The target is a post-transcriptional regulator from Bacillales, or possibly one domain of it.

Target sequence: METDDRPMTEEEWVATIEYLCNSKAEEFHLFGYEHVSGEEIWLCVSEKYGKTGQPAKHQVVNDILSLKVTKFMNFMTLSAFKGTHF

Starting antibody Fv, numbered sequentially along each chain: VH: EVQLVESGGGLVQPGRSLRLSCTASGFTFSNFWMSWVRQAPGKGLEWVAEIQSKANNYHTEYAESVKGRFTISRDDSKSIVYLQMNSLRTEDTALYYCTRVGFLPPRKPYQQDYAMDVWGKGTTVTVSS VL: DIQMTQSPSSVSASVGDRVTITCRASQSIRSYLNWYQQKPGKAPKLLIYAADSLESGVPSRFSGSGSGTDFTLTISSLQPEDFASYFCQQILSSPRTFGGGTKVEME

All structures and binding effects described here are computed predictions, not measurements.

## Mutant 1: heavy P106L+Y114F

Both replacements fall in CDR-H3, the third heavy-chain binding loop. Heavy Pro106 rests against target Trp42, Leu43 and Ser46, and heavy Tyr114 against target Gln54. Predicted binding is weaker, so the starting design remains the parent sequence. The mutant cannot be placed reliably on the target, leaving its contacts unknown. Proline restricts the backbone, and removing it may loosen the loop, though either replacement could be responsible.

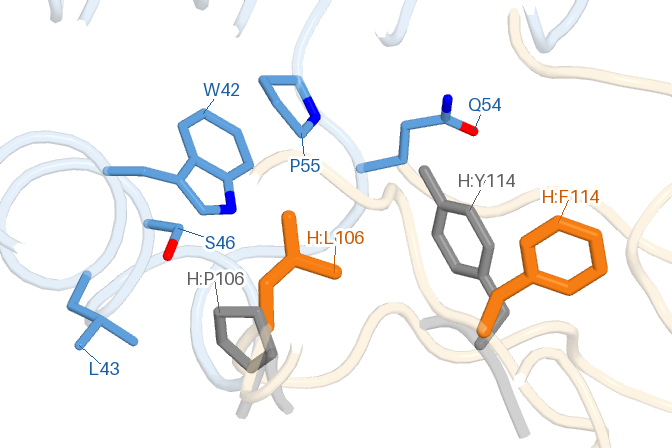
Heavy P106L+Y114F near target Trp42, Leu43, Ser46 and Gln54, with old side chains gray, new ones orange and target residues blue. Each close-up shows one of several predicted models, with close polar atoms joined by dashes; the description keeps to bonds found in a majority of the models.

## Mutant 2: heavy Y110H+Q112W

In CDR-H3, heavy Tyr110 lies among the helical target residues Ile17, Glu18, Cys21, Gly38, Glu39 and Trp42, and hydrogen-bonds to the Glu39 backbone. Heavy Gln112 hydrogen-bonds to target Trp13. The pair is predicted to be harmful and is dropped. No dependable binding geometry emerges. Histidine may be too short and polar to fill the tyrosine's site, and tryptophan may crowd its neighbors.

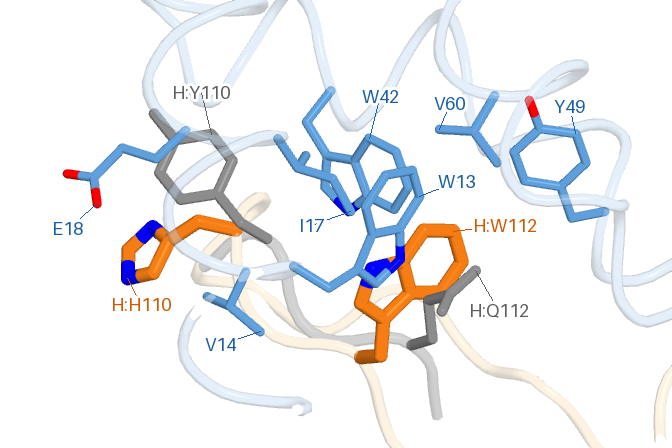
Heavy Y110H+Q112W with target Trp13, Ile17, Glu18 and Trp42.

## Mutant 3: heavy N31V

Heavy Asn31, in CDR-H1, touches target Thr52, hydrogen-bonds to its backbone, and shares a main-chain hydrogen bond with target Gln54. Predicted binding is about the same, and the parent sequence stays. Valine keeps the Thr52 contact without the hydrogen bonds. These probably add little net benefit, as often happens when water can satisfy the same groups.

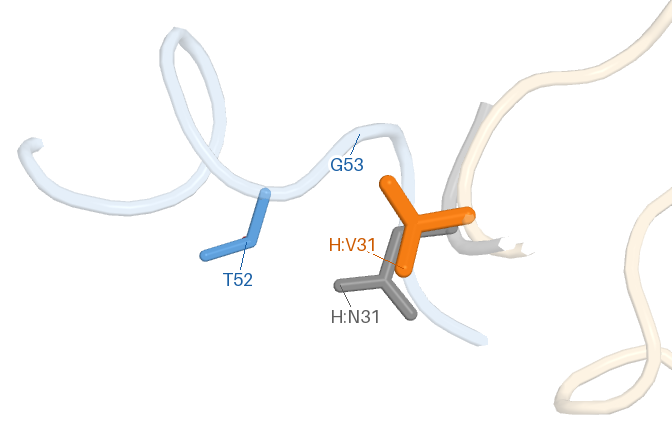
Heavy N31V beside target Thr52 and Gly53.

## Mutant 4: heavy F32L+Y114N

Heavy Phe32, in CDR-H1, leans on target Gly53, and heavy Tyr114 on target Gln54. Replacing both rings is predicted to be harmless, but brings no gain and is not kept. Leucine still reaches Gly53, asparagine only grazes Gln54, and heavy Pro106 loses target Leu43. Neither aromatic ring appears essential.

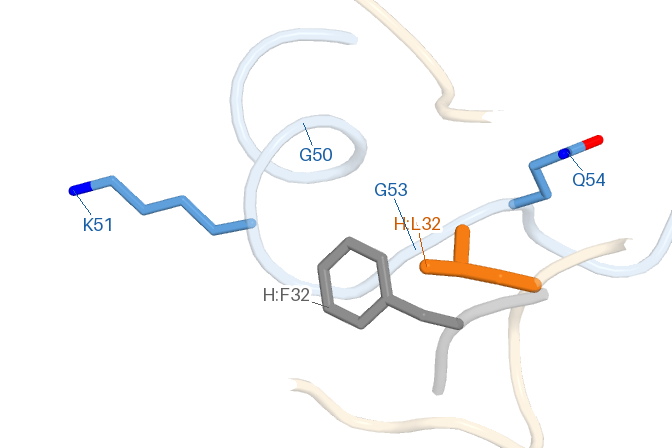
Heavy F32L near target Gly50, Lys51, Gly53 and Gln54.

## Mutant 5: heavy V101R+Q111E

Within CDR-H3, heavy Val101 hydrogen-bonds through its backbone to target Gln54, while heavy Gln111 just brushes target Trp42. The modelled interaction is essentially unchanged, so neither replacement is retained. Heavy Arg101 and Tyr114 now hydrogen-bond to Gln54, and the heavy Glu111 backbone to Trp42. Contacts also appear with target Gly53 and Ala56, but heavy Trp33 no longer rests against Gln54. Gains and losses may cancel.

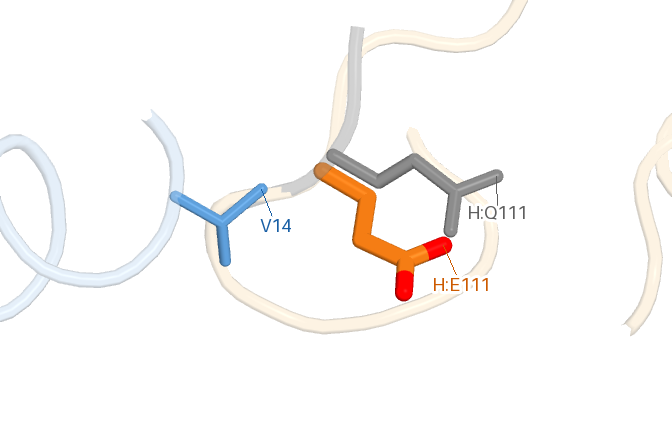
Heavy Q111E next to target Val14.

## Mutant 6: heavy D113N + light R30S

Heavy Asp113, in CDR-H3, has no persistent partner on the target, whereas light Arg30, in CDR-L1, forms a salt bridge with target Glu11. The pair is computed to be neutral and is set aside. Neither new residue engages the target, although heavy Gln112 settles against target Trp13 and Ile17. The salt bridge seems dispensable, perhaps because pairing charges barely repays the cost of taking water from them.

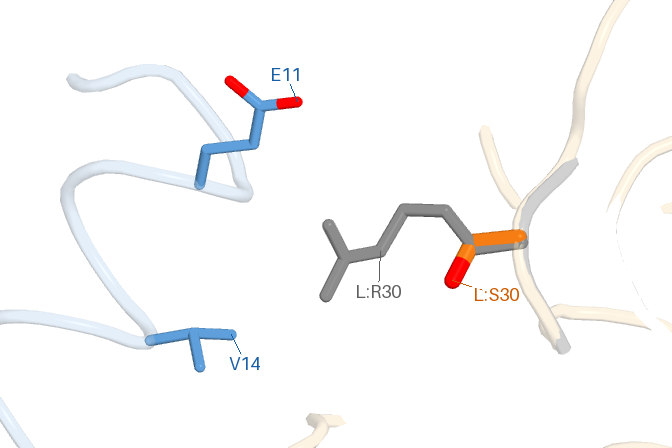
Light R30S with target Glu11 and Val14.

## Mutant 7: heavy W33N+Q112M

Heavy Trp33, in CDR-H1, lies against target Gln54 and hydrogen-bonds to it, and heavy Gln112 hydrogen-bonds to target Trp13. This mutant is a better predicted binder and becomes the parent sequence.

Heavy Asn33 preserves a hydrogen bond to Gln54 with much less bulk, while heavy Met112 trades its predecessor's polar contact for nonpolar ones with target Trp42 and Val60. Heavy Ala55 also meets target Ala56, and heavy Tyr114 gains a hydrogen bond to Gln54. Hydrophobic burial and a better fit around Gln54 are both plausible causes, but cannot be separated here.

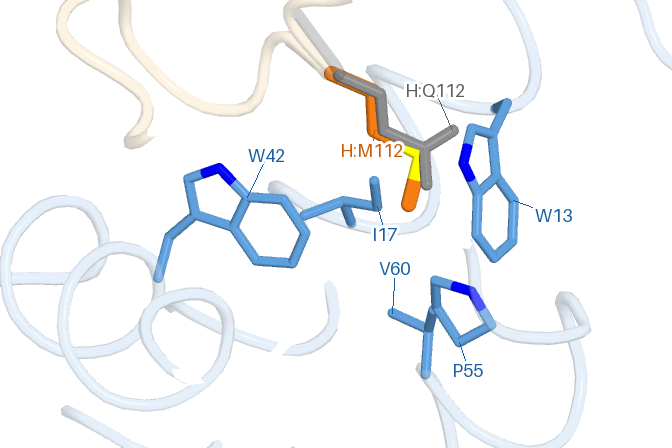
Heavy Q112M among target Trp13, Ile17, Trp42, Pro55 and Val60.

## Mutant 8: heavy P106A+Y110L

In the new parent sequence, heavy Pro106 touches target Leu43, and heavy Tyr110 still occupies its helical site, bonded to the target Glu39 backbone. Predicted binding is much weaker, and the pair is discarded. The modelled complex is too uncertain to show new contacts. Leucine is hydrophobic but lacks tyrosine's flat ring and hydroxyl, which may matter here, and alanine may also relax the loop.

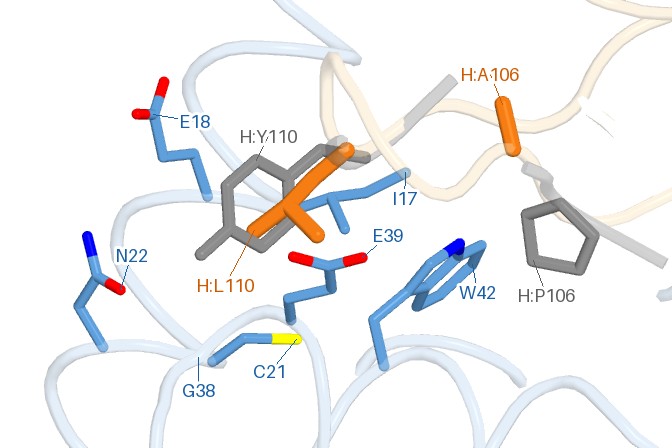
Heavy P106A+Y110L with target Ile17, Cys21, Glu39 and Trp42.

## Mutant 9: heavy F103I

Heavy Phe103, in CDR-H3, contacts the helical target residues Ser46 and Tyr49. With isoleucine, the modelled interaction gets much stronger, and the replacement joins the parent sequence.

Heavy Ile103 keeps Tyr49 and reaches Gly53 and Gln54 in the adjoining target loop. The heavy Gln111 backbone gains a hydrogen bond to target Trp42, while heavy Ala55 leaves target Ala56 and heavy Tyr114 loses its bond to Gln54. The gain belongs to this lone replacement, probably because a compact, branched side chain fits the junction of helix and loop better than a broad ring.

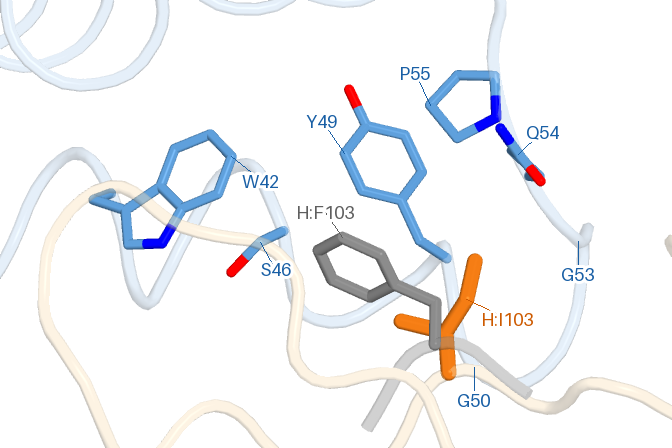
Heavy F103I near target Ser46, Tyr49, Gly53 and Gln54.

## Mutant 10: heavy I103F+M112Q

These replacements restore starting residues. Heavy Ile103 touches target Tyr49, Gly53 and Gln54, and heavy Met112 now sits against target Trp42, Tyr49 and Pro55. The reversal is computed to be strongly unfavorable and is rejected. Phenylalanine retains only Tyr49, while glutamine hydrogen-bonds to target Trp13 and touches it along with Ile17 and Trp42. Given mutant 9, losing isoleucine could explain much of the drop, so methionine's share is unclear.

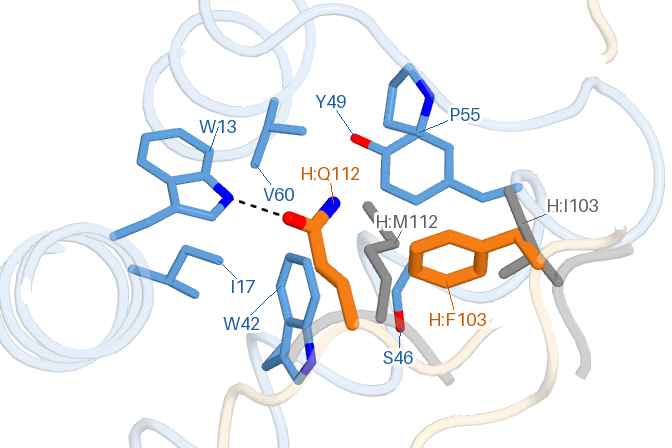
Heavy I103F+M112Q with target Trp13, Trp42, Tyr49 and Pro55.

## Mutant 11: heavy N56P + light Y32F

Heavy Asn56, in CDR-H2, skims target Gln54, Pro55 and Ala56. Light Tyr32, in CDR-L1, touches and hydrogen-bonds to target Glu10. The result is a poorer predicted binder, so the parent sequence stands.

Proline makes no lasting contact, and phenylalanine hardly reaches Glu10. Heavy Asn33 loses its bond to Gln54, although heavy Tyr114 gains one there and heavy Tyr110 gains one to target Asn22. The missing hydroxyl at light position 32 could be the cause, as could proline reshaping CDR-H2.

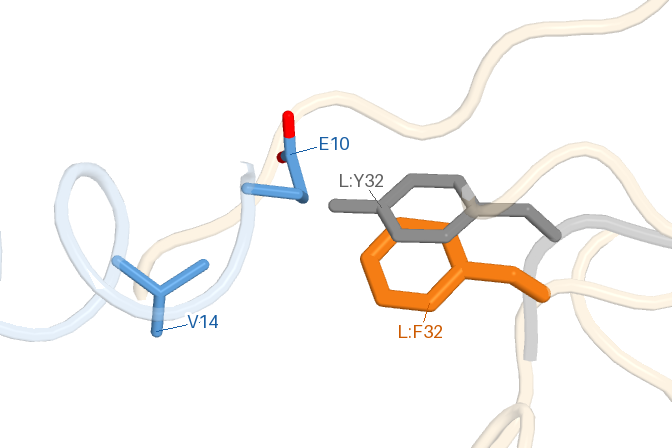
Light Y32F beside target Glu10 and Val14.

## Mutant 12: heavy N31V+N56T

Heavy Asn31 touches target Thr52 and hydrogen-bonds to the backbone of Thr52 and Gln54, while heavy Asn56 only skirts the same target loop. Together, the replacements are predicted to be helpful, and both are carried forward.

Heavy Val31 gives up those bonds and lies against target Thr52 and Gly53, and heavy Thr56 makes firmer contact with Gln54. Short, branched side chains seem to suit this loop. N31V alone was neutral, which hints at a role for threonine, but that comparison used a different parent sequence.

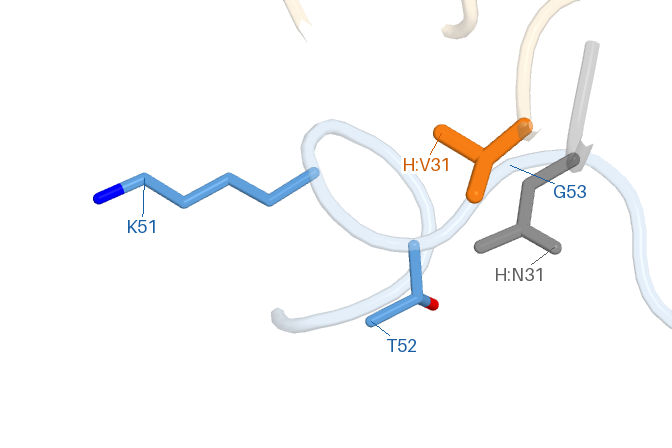
Heavy N31V near target Lys51, Thr52 and Gly53.

## Mutant 13: heavy S53Y

Heavy Ser53, in CDR-H2, makes only glancing contact with target Gln54. Tyrosine is predicted to be very harmful, and serine stays. The new side chain lies against Gln54 and hydrogen-bonds to its backbone, and heavy Val31 gains a main-chain bond there too. However, heavy Thr56 loses Gln54 and light Leu92 loses target Glu10. The large ring may gain its own contacts by shifting the rest of the antibody.

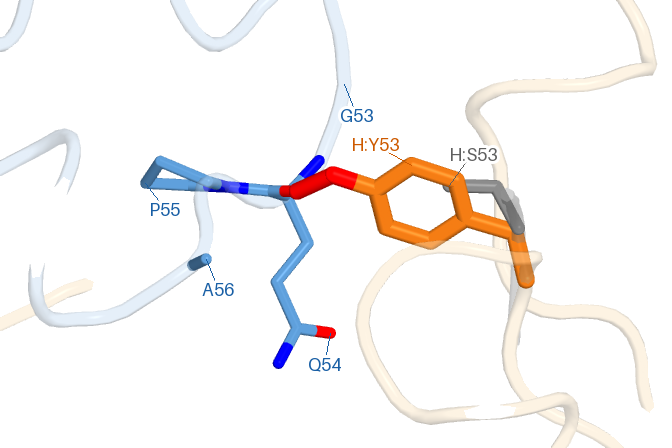
Heavy S53Y with target Gly53, Gln54, Pro55 and Ala56.

## Mutant 14: heavy A55N+P109M

Heavy Ala55, in CDR-H2, lightly brushes target Gln54 and Ala56, and heavy Pro109, in CDR-H3, rests on target Glu39. Predicted binding hardly moves, and the parent sequence is retained. Asparagine hydrogen-bonds to the target backbone at Thr52 and Gln54, and methionine reaches target Leu43 as well as Glu39. Meanwhile, the heavy Gln111 backbone loses its bond to target Trp42, which may offset these additions.

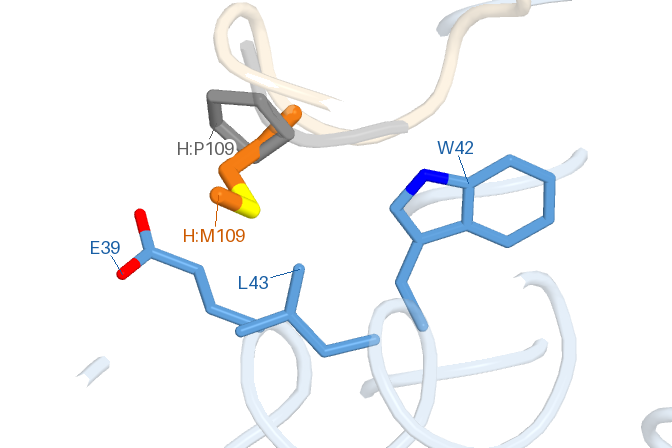
Heavy P109M beside target Glu39, Trp42 and Leu43.

## Mutant 15: heavy Q111Y

Heavy Gln111 hydrogen-bonds to target Trp42 through its backbone. With tyrosine here, the modelled interaction gets much weaker, so glutamine is kept. The backbone bond survives and the ring meets target Val14, while light Leu92 parts from target Glu10. These contacts do not readily explain so large a loss, though the added bulk might displace the light chain.

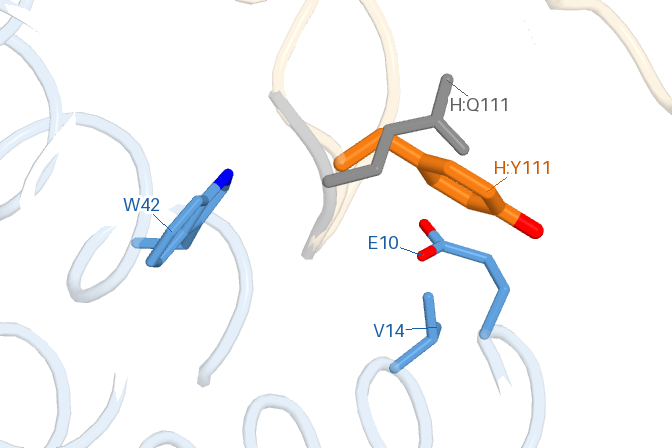
Heavy Q111Y among target Glu10, Val14 and Trp42.

## Mutant 16: heavy M112V

Heavy Met112 spans target Trp42, Tyr49 and Pro55. Shortening it to valine is predicted to be harmless, though without a gain methionine remains. Valine keeps only Trp42, and heavy Ile103 picks up target Gly50. A nonpolar contact with Trp42 may be enough at this position.

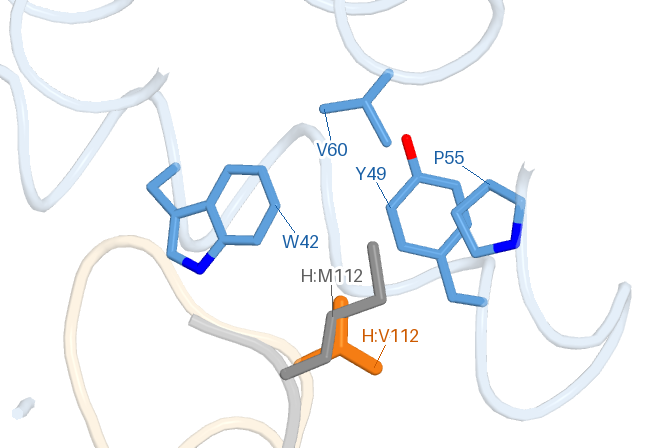
Heavy M112V with target Trp42, Tyr49, Pro55 and Val60.

## Mutant 17: heavy Q111N + light R30Y

The heavy Gln111 backbone bonds to target Trp42, and light Arg30 forms its salt bridge with target Glu11. This combination is computed to be unfavorable and is not adopted. Asparagine preserves the backbone bond, while tyrosine lies against target Glu10 and Glu11 with no charge to offer. Losing the salt bridge was tolerated in mutant 6, so a ring beside acidic residues or the shorter heavy-chain side chain is a likelier cause.

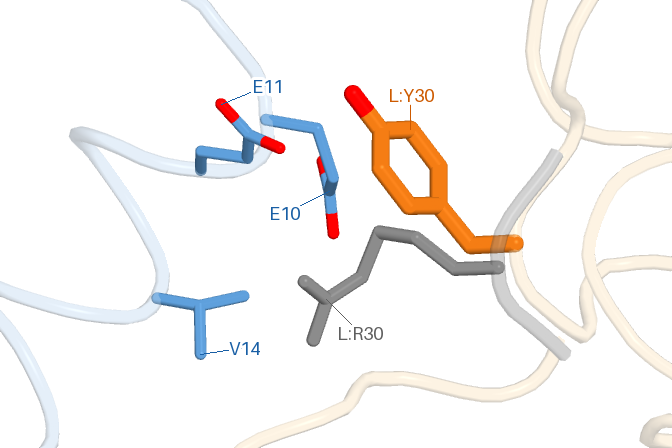
Light R30Y near target Glu10, Glu11 and Val14.

## Mutant 18: heavy I103R+Y110N

Heavy Ile103 fits against target Tyr49, Gly53 and Gln54, and heavy Tyr110 fills the site around target Ile17, Cys21, Glu39 and Trp42. The mutant is a far poorer predicted binder and is discarded. Its position on the target cannot be established with confidence. Putting a long, charged residue and a small, polar one into these sites probably disrupts their close, largely nonpolar fit.

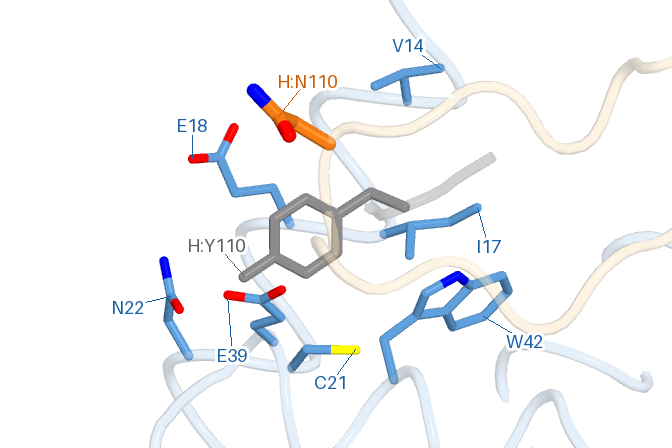
Heavy Y110N with target Ile17, Glu18, Cys21, Glu39 and Trp42.

## The final design

The best design carries heavy N31V+W33N+N56T+F103I+Q112M, with the light chain unchanged. Its predicted binding is much stronger than that of the starting antibody, and its interface is modelled with confidence.

Final sequence: VH: EVQLVESGGGLVQPGRSLRLSCTASGFTFSVFNMSWVRQAPGKGLEWVAEIQSKATNYHTEYAESVKGRFTISRDDSKSIVYLQMNSLRTEDTALYYCTRVGILPPRKPYQMDYAMDVWGKGTTVTVSS VL: DIQMTQSPSSVSASVGDRVTITCRASQSIRSYLNWYQQKPGKAPKLLIYAADSLESGVPSRFSGSGSGTDFTLTISSLQPEDFASYFCQQILSSPRTFGGGTKVEME

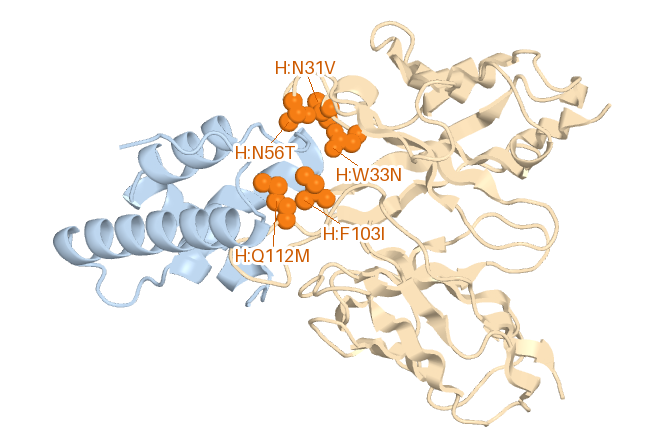
The whole final complex, with the target pale blue, the antibody pale orange and side chains that differ from the start as orange spheres.

## What this target wants from a binder

The predictions favor an interface built around CDR-H3. The clearest preference is for compact, branched isoleucine over phenylalanine at heavy 103, against target Tyr49, Gly53 and Gln54. Heavy Tyr110 appears to anchor the helical surface with its ring and its bond to the target Glu39 backbone. Every mutant lacking it, or lacking heavy Pro106, has weaker predicted binding, although neither is replaced alone. At heavy 112, nonpolar methionine or valine suits target Trp42.

Around the target loop from Thr52 to Ala56, the predictions favor modest side chains: valine at heavy 31, threonine at heavy 56, and asparagine at heavy 33 as a hydrogen-bond partner for target Gln54. These preferences come from paired replacements, as does the case for keeping light Tyr32 against target Glu10.

The predictions argue most directly against bulky tyrosine at heavy 53 or 111, and less certainly against proline at heavy 56 or arginine at heavy 103. Extra contacts do not reliably strengthen predicted binding, so favor side chains that fit their own site while leaving the rest of the interface in place.